# Mutating a minibinder against an archaeal cofactor biosynthesis protein

The target is a dinitrogenase iron-molybdenum cofactor biosynthesis domain-containing protein from Archaea.

Target sequence: MTGDKGRVAISATGASIEGEMDHHFGRCRCFAIAEGEHMLTIENTARDASEGAGVKAAQLMIDNRVDVVITGSLGPKASQVLEEAGIRSFVGISGKVADVLERYRKGRLEASSGDSRDRDVQRKDRDDSLRTH

Starting binder sequence: SPPGGVSISAYEDENGRLGVVITVDGQRYVLPPEAPFSSESFMRWAARFLLERYRDPEIRRRIRRAARAQIRRIRRLERAQ

Predicted starting complex, target first:
Amino acid sequence: MTGDKGRVAISATGASIEGEMDHHFGRCRCFAIAEGEHMLTIENTARDASEGAGVKAAQLMIDNRVDVVITGSLGPKASQVLEEAGIRSFVGISGKVADVLERYRKGRLEASSGDSRDRDVQRKDRDDSLRTH
Amino acid sequence: SPPGGVSISAYEDENGRLGVVITVDGQRYVLPPEAPFSSESFMRWAARFLLERYRDPEIRRRIRRAARAQIRRIRRLERAQ
């Protein structure tokens, strides 16, 4: 069945659910893609790119209609591509693919964005009484 | 690259477990060896997953044909029990 949480991709070292996550989103060996009770892995064809591996891996997530990415590290350009596509990401995650998926489904992963920088607090109100005519 | 080929084959992982690989237009999609990869439910889901990605009518027809053939094989093995 299509799960109520959609399609989850986990950067992985191989096809075995008992295997480990792979740390780097753009350079991981493969992606485990889970939906409901089902899963498959796809080879990460971006892994050997001379440049832009993260952006290419993010496009691979879009092409496979992934809704959520779980990985160890995620570069800022890749993070932006995922965000623009509406794909949620969890960063700083490690462990076995099976354990990580279970934690996600139980709501035990904290959501993270790639842009947790300081807020830009600028005072732009030079004229508080500006009239619009 | 080879035109629009679709195949379903077994492979042996490094631990000696049999897994399933589906190849569509040169891209490999590997089912985990721990899952009941020979189950009809898994194959139906995998076909649906692939049909969402591929728009070419001939590739889609080949996916459907391969999945149906595999499901028939699974059903025969289950009856032979």

Every structure and every effect on binding described here is predicted by computation, and none has been measured.

1. What happens when the binder changes from P to R at position 32, in a loop? The variant ranks lower than the starting design, which remains the running best. Proline rests against target M39, whereas arginine lies against target A15. Nearby, binder E34 loses its hydrogen bonds to target S16 and I17, though binder Q27 and R28 gain bonds to the backbone of target E43. Proline's rigid ring may help hold this loop in shape.

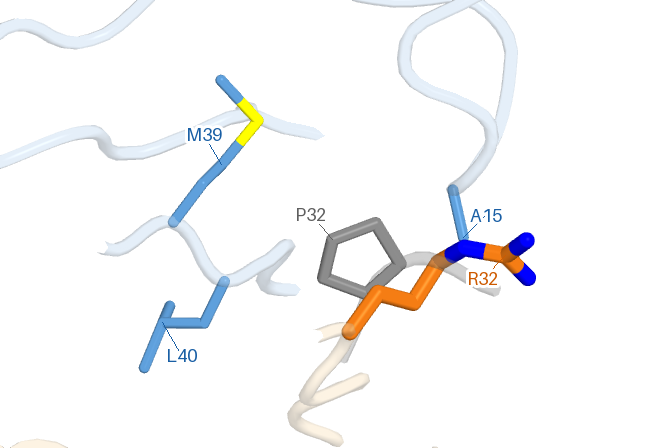
P to R at binder position 32, with the old side chain in gray, the new one in orange, and target A15, M39 and L40 in blue. Only one of the repeated predictions is pictured each time, with dashes for its possible hydrogen bonds; the text counts only contacts that most of the models share.

2. How does P to H at position 33, the next loop residue, fare? It is predicted to bind more weakly than the running best and is dropped. Proline touches target S16, while histidine finds no lasting partner. Binder Q27 and R28 again gain hydrogen bonds to the backbone of target E43, so these bonds alone do not ensure an improvement.

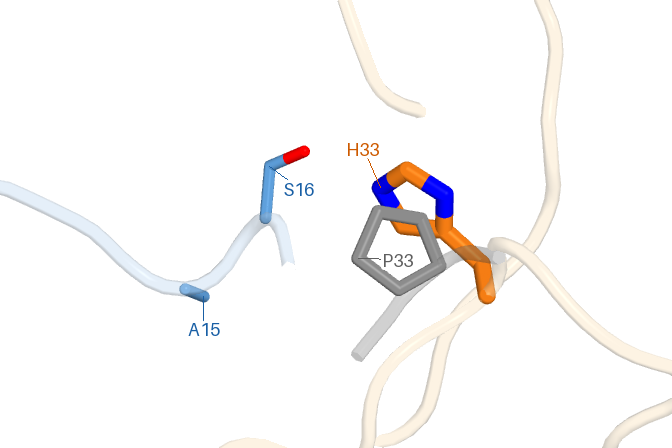
P to H at binder position 33, beside target A15 and S16.

3. What does Q to N at position 27, in the binder's third strand, do? The ranking is essentially unchanged, and Q27 stays. Glutamine only grazes target E43 and T45, and the shorter asparagine is just as lightly engaged with target I42, T45 and L60. Elsewhere, binder R53 gains a salt bridge to target D63 and binder R28 a backbone hydrogen bond to target E43, with no evident net benefit.

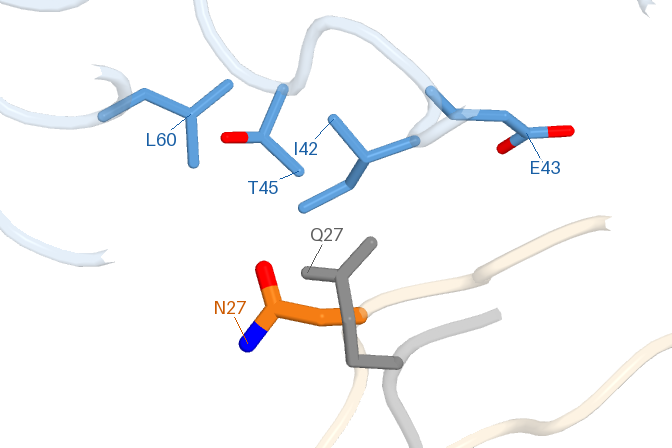
Q to N at binder position 27, with target I42, E43, T45 and L60.

4. Does E to H at loop position 34 make a difference? The mutation is predicted to be tolerated, but it brings no gain and is not kept. Glutamate lies against target S16 and I17, hydrogen bonding to the first and to the backbone of the second. Histidine holds none of these contacts, which suggests that they contribute little. Exposed polar groups can often bond to water about as well as to a protein partner.

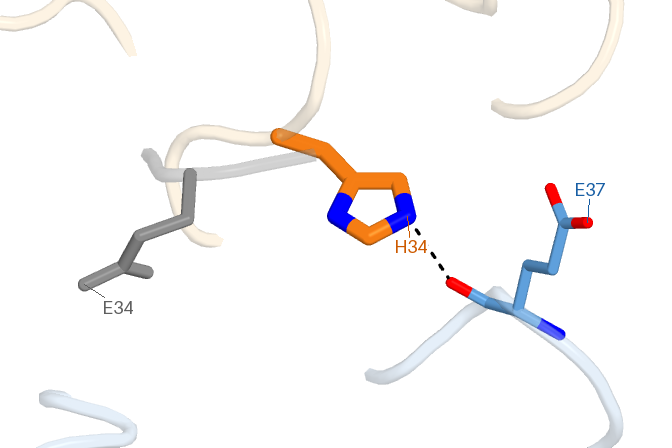
E to H at binder position 34, with the old binder laid onto the new pose and target E37 drawn.

5. What is the effect of P to V at position 33? This variant ranks about level with the running best, which stays as it is. Valine gives up proline's contact with target S16, and binder F42 loses touch with target M39. Histidine also lost the S16 contact but ranked lower, so that loss alone cannot explain its result. The loop may simply accommodate a compact side chain more easily.

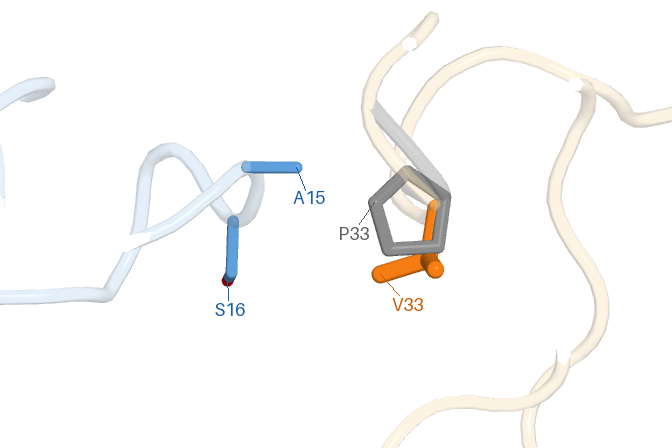
P to V at binder position 33, near target A15 and S16.

6. How does the design respond to L to T at position 31, in the third strand? Predicted binding is about the same, and leucine is retained. Leucine sits against target L40, while the smaller, more polar threonine only brushes target A15 and L40. The contact between binder F42 and target M39 also goes. A full hydrophobic contact from position 31 appears to be dispensable.

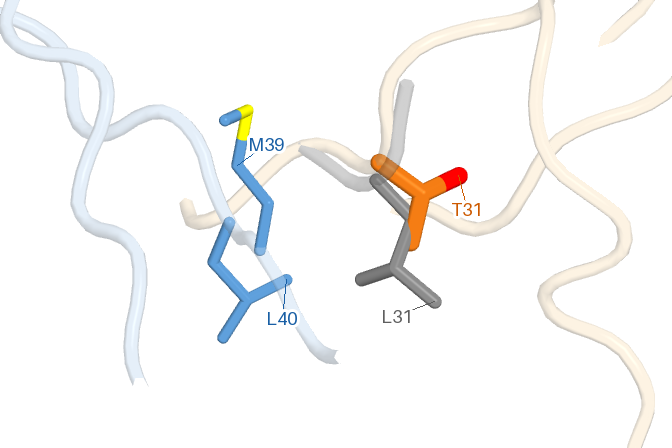
L to T at binder position 31, with target M39 and L40.

7. What about F to W at position 49, in the binder's first helix? It is predicted to be tolerated, without displacing the running best. Phenylalanine lies against target R7, I33, L40 and N64. Tryptophan keeps the first three and hydrogen bonds to N64, while binder Q27 and R28 gain bonds to the backbone of target E43. The site seems to have room for a larger ring but offers no reward for it.

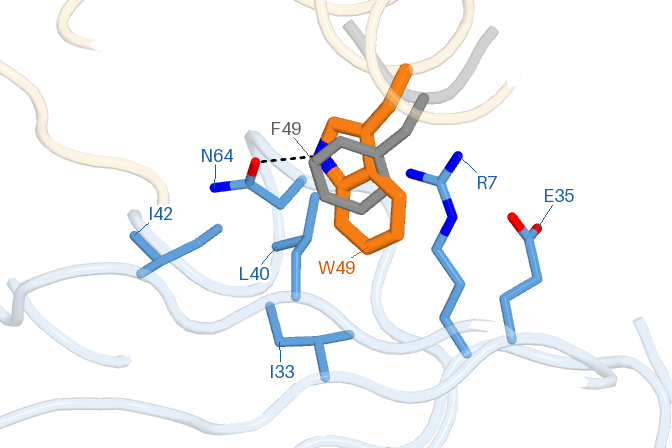
F to W at binder position 49, among target R7, I33, E35, L40, I42 and N64.

8. What follows from F to M at position 49? The variant is predicted to bind more tightly and becomes the running best. Methionine touches the same target residues as phenylalanine: R7, I33, L40 and N64. Binder Y29 gains a hydrogen bond to target N64, and binder Q27 and R28 bond to the backbone of target E43. Tryptophan also brought the E43 bonds, so a likelier explanation is that flexible, nonpolar methionine fits this patch better and lets Y29 reach N64.

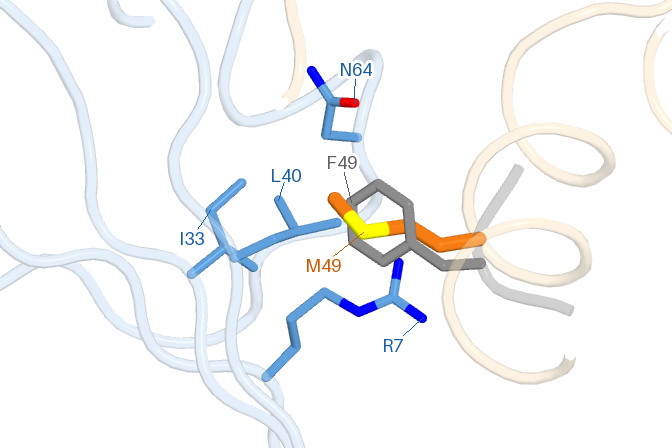
F to M at binder position 49, among target R7, I33, L40 and N64.

9. With M49 in place, how does R to Q at position 53, in the first helix, compare? It ranks far lower and is discarded. Both side chains touch target D63. Glutamine adds a hydrogen bond to target N64, while binder Y29 loses its own bond to that residue. Glutamine may be competing with Y29, and removing a positive charge beside the acidic D63 may also be costly.

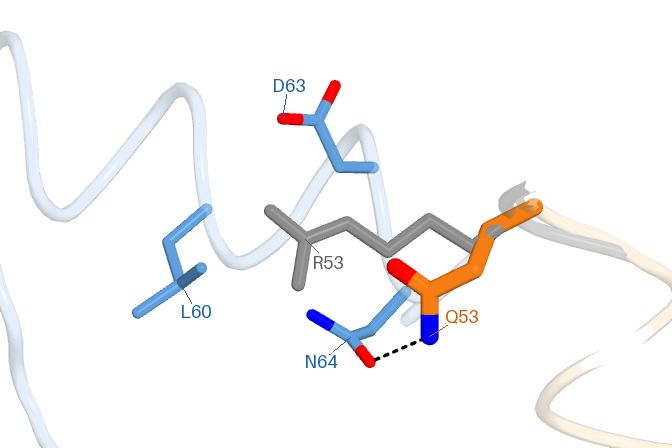
R to Q at binder position 53, with target L60, D63 and N64.

10. Does F to V at loop position 37 alter the prediction? The variant ranks about the same, so F37 stays. Neither the aromatic ring nor the smaller valine keeps up a contact with the target, which fits the indifference to this change in size.

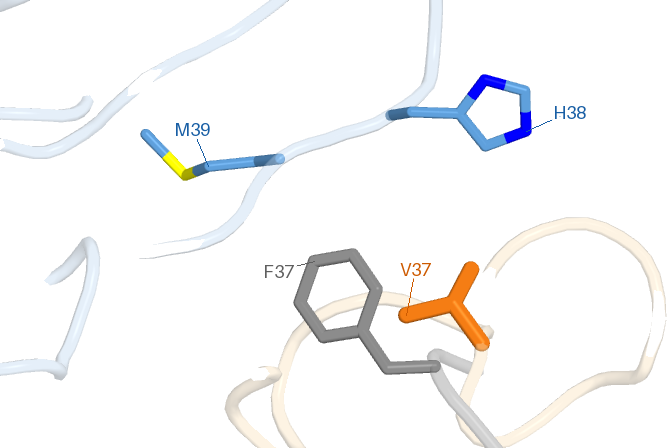
F to V at binder position 37, with target H38 and M39.

11. What happens with M to R at position 49? The mutation is predicted to be severely damaging, and methionine is kept. Arginine forms a salt bridge with target E35, but it abandons target I33, L40 and N64 and brings its positive charge close to target R7. Binder Y29 also loses its contact with L40 and its bond to N64. Charge repulsion and lost hydrophobic contact probably outweigh the new salt bridge.

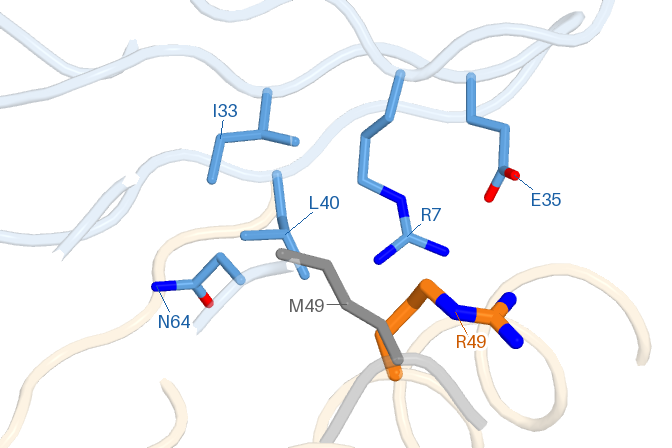
M to R at binder position 49, among target R7, I33, E35, L40 and N64.

12. How does P to I at position 32 turn out? This variant is predicted to bind much more weakly and is set aside. In the running best, proline rests against target I17, whereas isoleucine only skims target M39. Binder E34 comes away from target S16, and binder Y29 from target L40. Both a charged and a hydrophobic replacement have now ranked lower, which points to proline's constraint on the backbone as the useful feature.

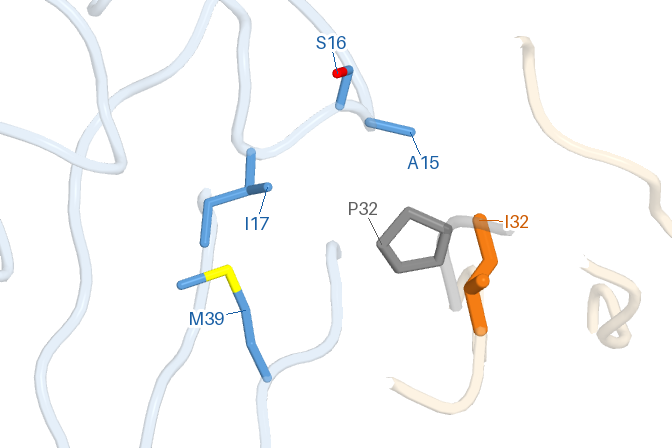
P to I at binder position 32, with target A15, S16, I17 and M39.

13. What does W to T at position 45, in the first helix, do? It ranks far lower, and W45 remains. Tryptophan hydrogen bonds to target E35 and spreads across target E35, H38, M39 and L40. With threonine, the binder cannot be placed reliably on the target, so there are no new contacts to interpret. The broad indole ring, with its hydrogen bond donor, probably provides an anchor that a small side chain cannot.

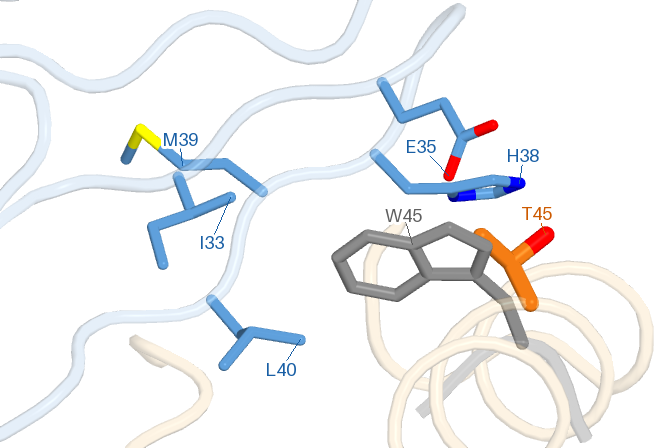
W to T at binder position 45, with target I33, E35, H38, M39 and L40.

14. Does S to I at loop position 38 make a difference? The mutation is predicted to be advantageous and joins M49 in the running best. Neither serine nor isoleucine has a lasting contact with the target. Binder F42 gains contact with target L40 as binder L31 loses it, and the hydrogen bonds from binder R28 to target E43 and from binder Y29 to target N64 disappear. These contacts do not explain the gain, though an effect on the loop's shape is possible.

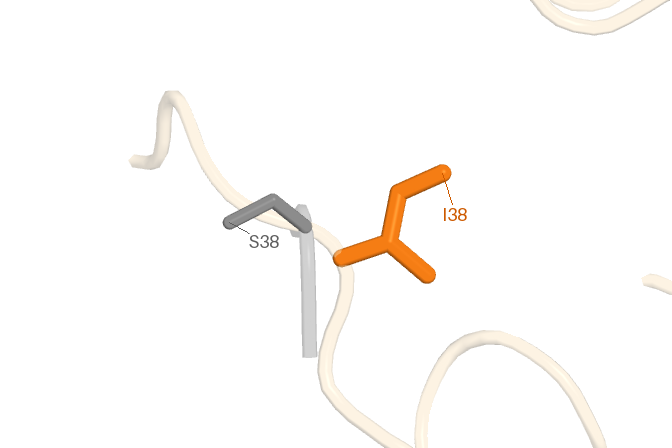
S to I at binder position 38, with no target residue near enough to draw.

15. What is the effect of A to L at position 66, in the second helix? Predicted binding hardly changes, and the mutation is not carried forward. Neither residue engages the target consistently, so the extra hydrophobic bulk appears to add nothing to the interface.

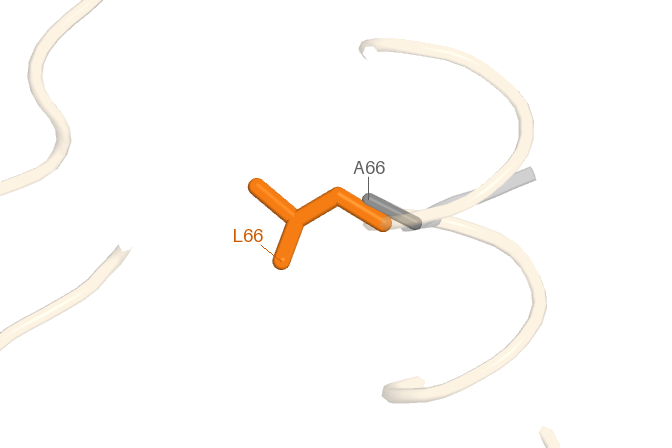
A to L at binder position 66, too far from the target for any of its residues to be drawn.

16. How does the design respond to E to T at position 52, in the first helix? It is predicted to bind far more weakly, so glutamate stays. Glutamate forms a salt bridge with target R7 and lies against target R65. The short, neutral threonine keeps the R65 contact but loses the salt bridge. With no other contact changes apparent, the negative charge beside these arginines is probably what matters.

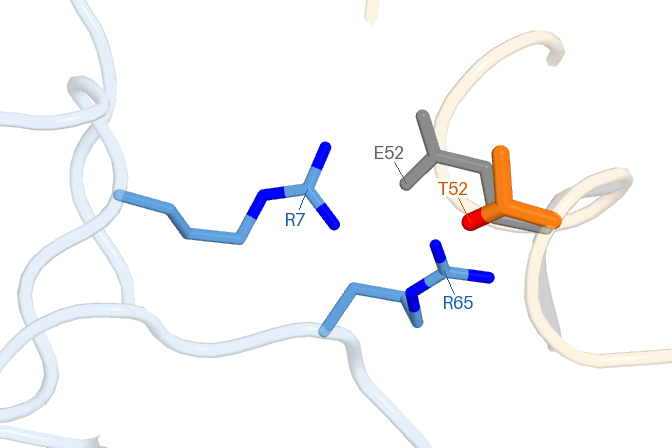
E to T at binder position 52, with target R7 and R65.

17. What about R to Y at position 53? This mutation is predicted to be strongly damaging and is not kept. In the running best, arginine only lightly touches target L60, D63 and N64, while tyrosine settles against D63. Binder P33 leaves target A15 and S16, binder F42 shifts from target L40 to M39, and binder L31 regains L40. Both neutral replacements at position 53 rank far lower, suggesting that a positive charge near D63 counts for more than close contact.

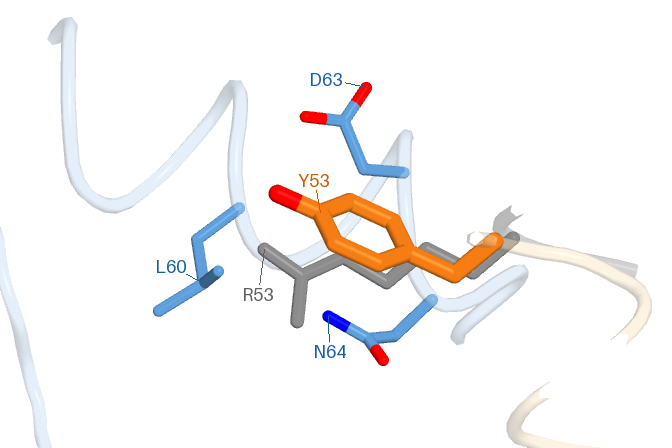
R to Y at binder position 53, beside target L60, D63 and N64.

18. What follows from L to F at position 31? The variant ranks far below the running best, which keeps its leucine. That leucine now only grazes target A15, whereas phenylalanine presses against target L40. Binder R28 regains its backbone bond to target E43, but binder P32 moves from target M39 to A15, and binder P33 loses target A15 and S16. Since the smaller threonine was tolerated in the starting design, the ring's bulk may be displacing the adjoining loop.

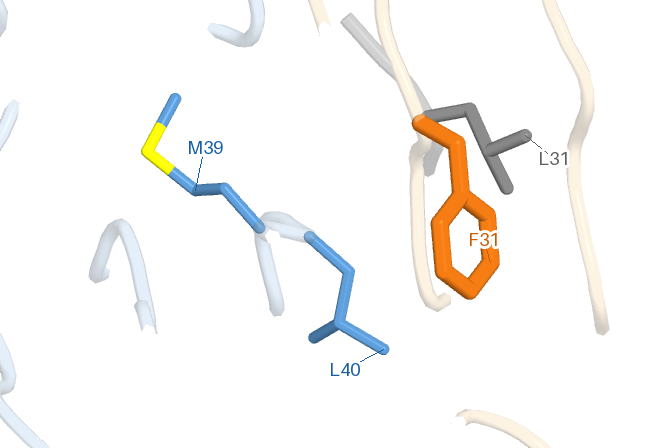
L to F at binder position 31, beside target M39 and L40.

19. How does F to K at position 42, in the first helix, fare? It ranks higher and becomes the running best. Phenylalanine lies against target H38 and L40, while lysine makes only glancing contact with target H38 and M39. Binder R28 recovers its backbone bond to target E43 and rests against that residue, and binder Y29 again bonds to target N64. Binder P33 loses target A15 and S16, and binder E34 its bond to S16. Removing the ring may let the third strand settle better, at the expense of loop contacts that seem to matter less.

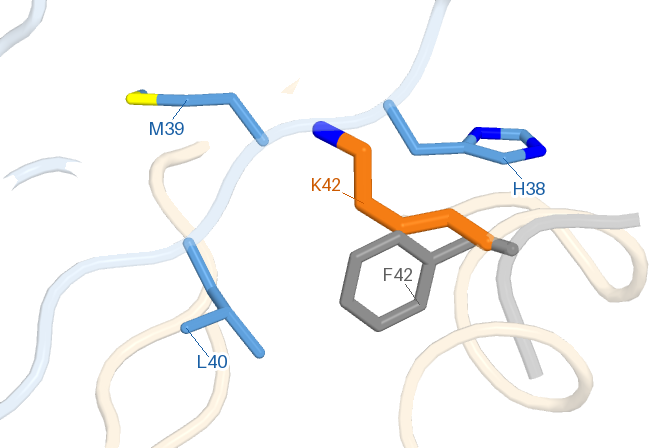
F to K at binder position 42, with target H38, M39 and L40.

The best design overall carries F to M at position 49, S to I at position 38 and F to K at position 42. It ranks far higher than the starting design, and its interface is predicted with confidence.

Final binder sequence: SPPGGVSISAYEDENGRLGVVITVDGQRYVLPPEAPFISESKMRWAARMLLERYRDPEIRRRIRRAARAQIRRIRRLERAQ

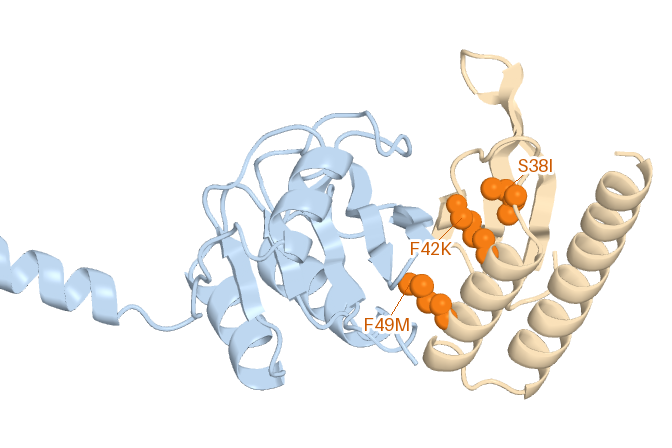
The whole final complex, with the target in pale blue, the binder in pale orange and the side chains that differ from the start as orange spheres.

The predictions favor a binder that meets this target with a strand and a helix. In the final design's strand, R28 and V30 pair through their backbones with target E43 and T41, while binder Y29 covers target L40 and I42 and hydrogen bonds to target N64. Those three binder positions were never mutated, so their side chain preferences are untested.

On the helix, the predictions favor tryptophan at position 45, spanning target E35 and H38 to L40. Position 49 suits a nonpolar side chain against target I33 and L40, with methionine ahead of either aromatic residue tried. Complementary charges are preferred alongside it: glutamate at position 52 for target R7, and arginine at position 53 near target D63. Proline is favored at loop position 32, as are isoleucine at 38 and lysine at 42, although the last two seem to act indirectly.

The changes to avoid, by these predictions, are a positive charge at position 49, a small side chain at 45, loss of the charge at 52 or 53, replacement of P32, a bulky ring at 31 and histidine at 33. Positions 27, 34, 37 and 66 each tolerate the one mutation tried there, with no predicted gain.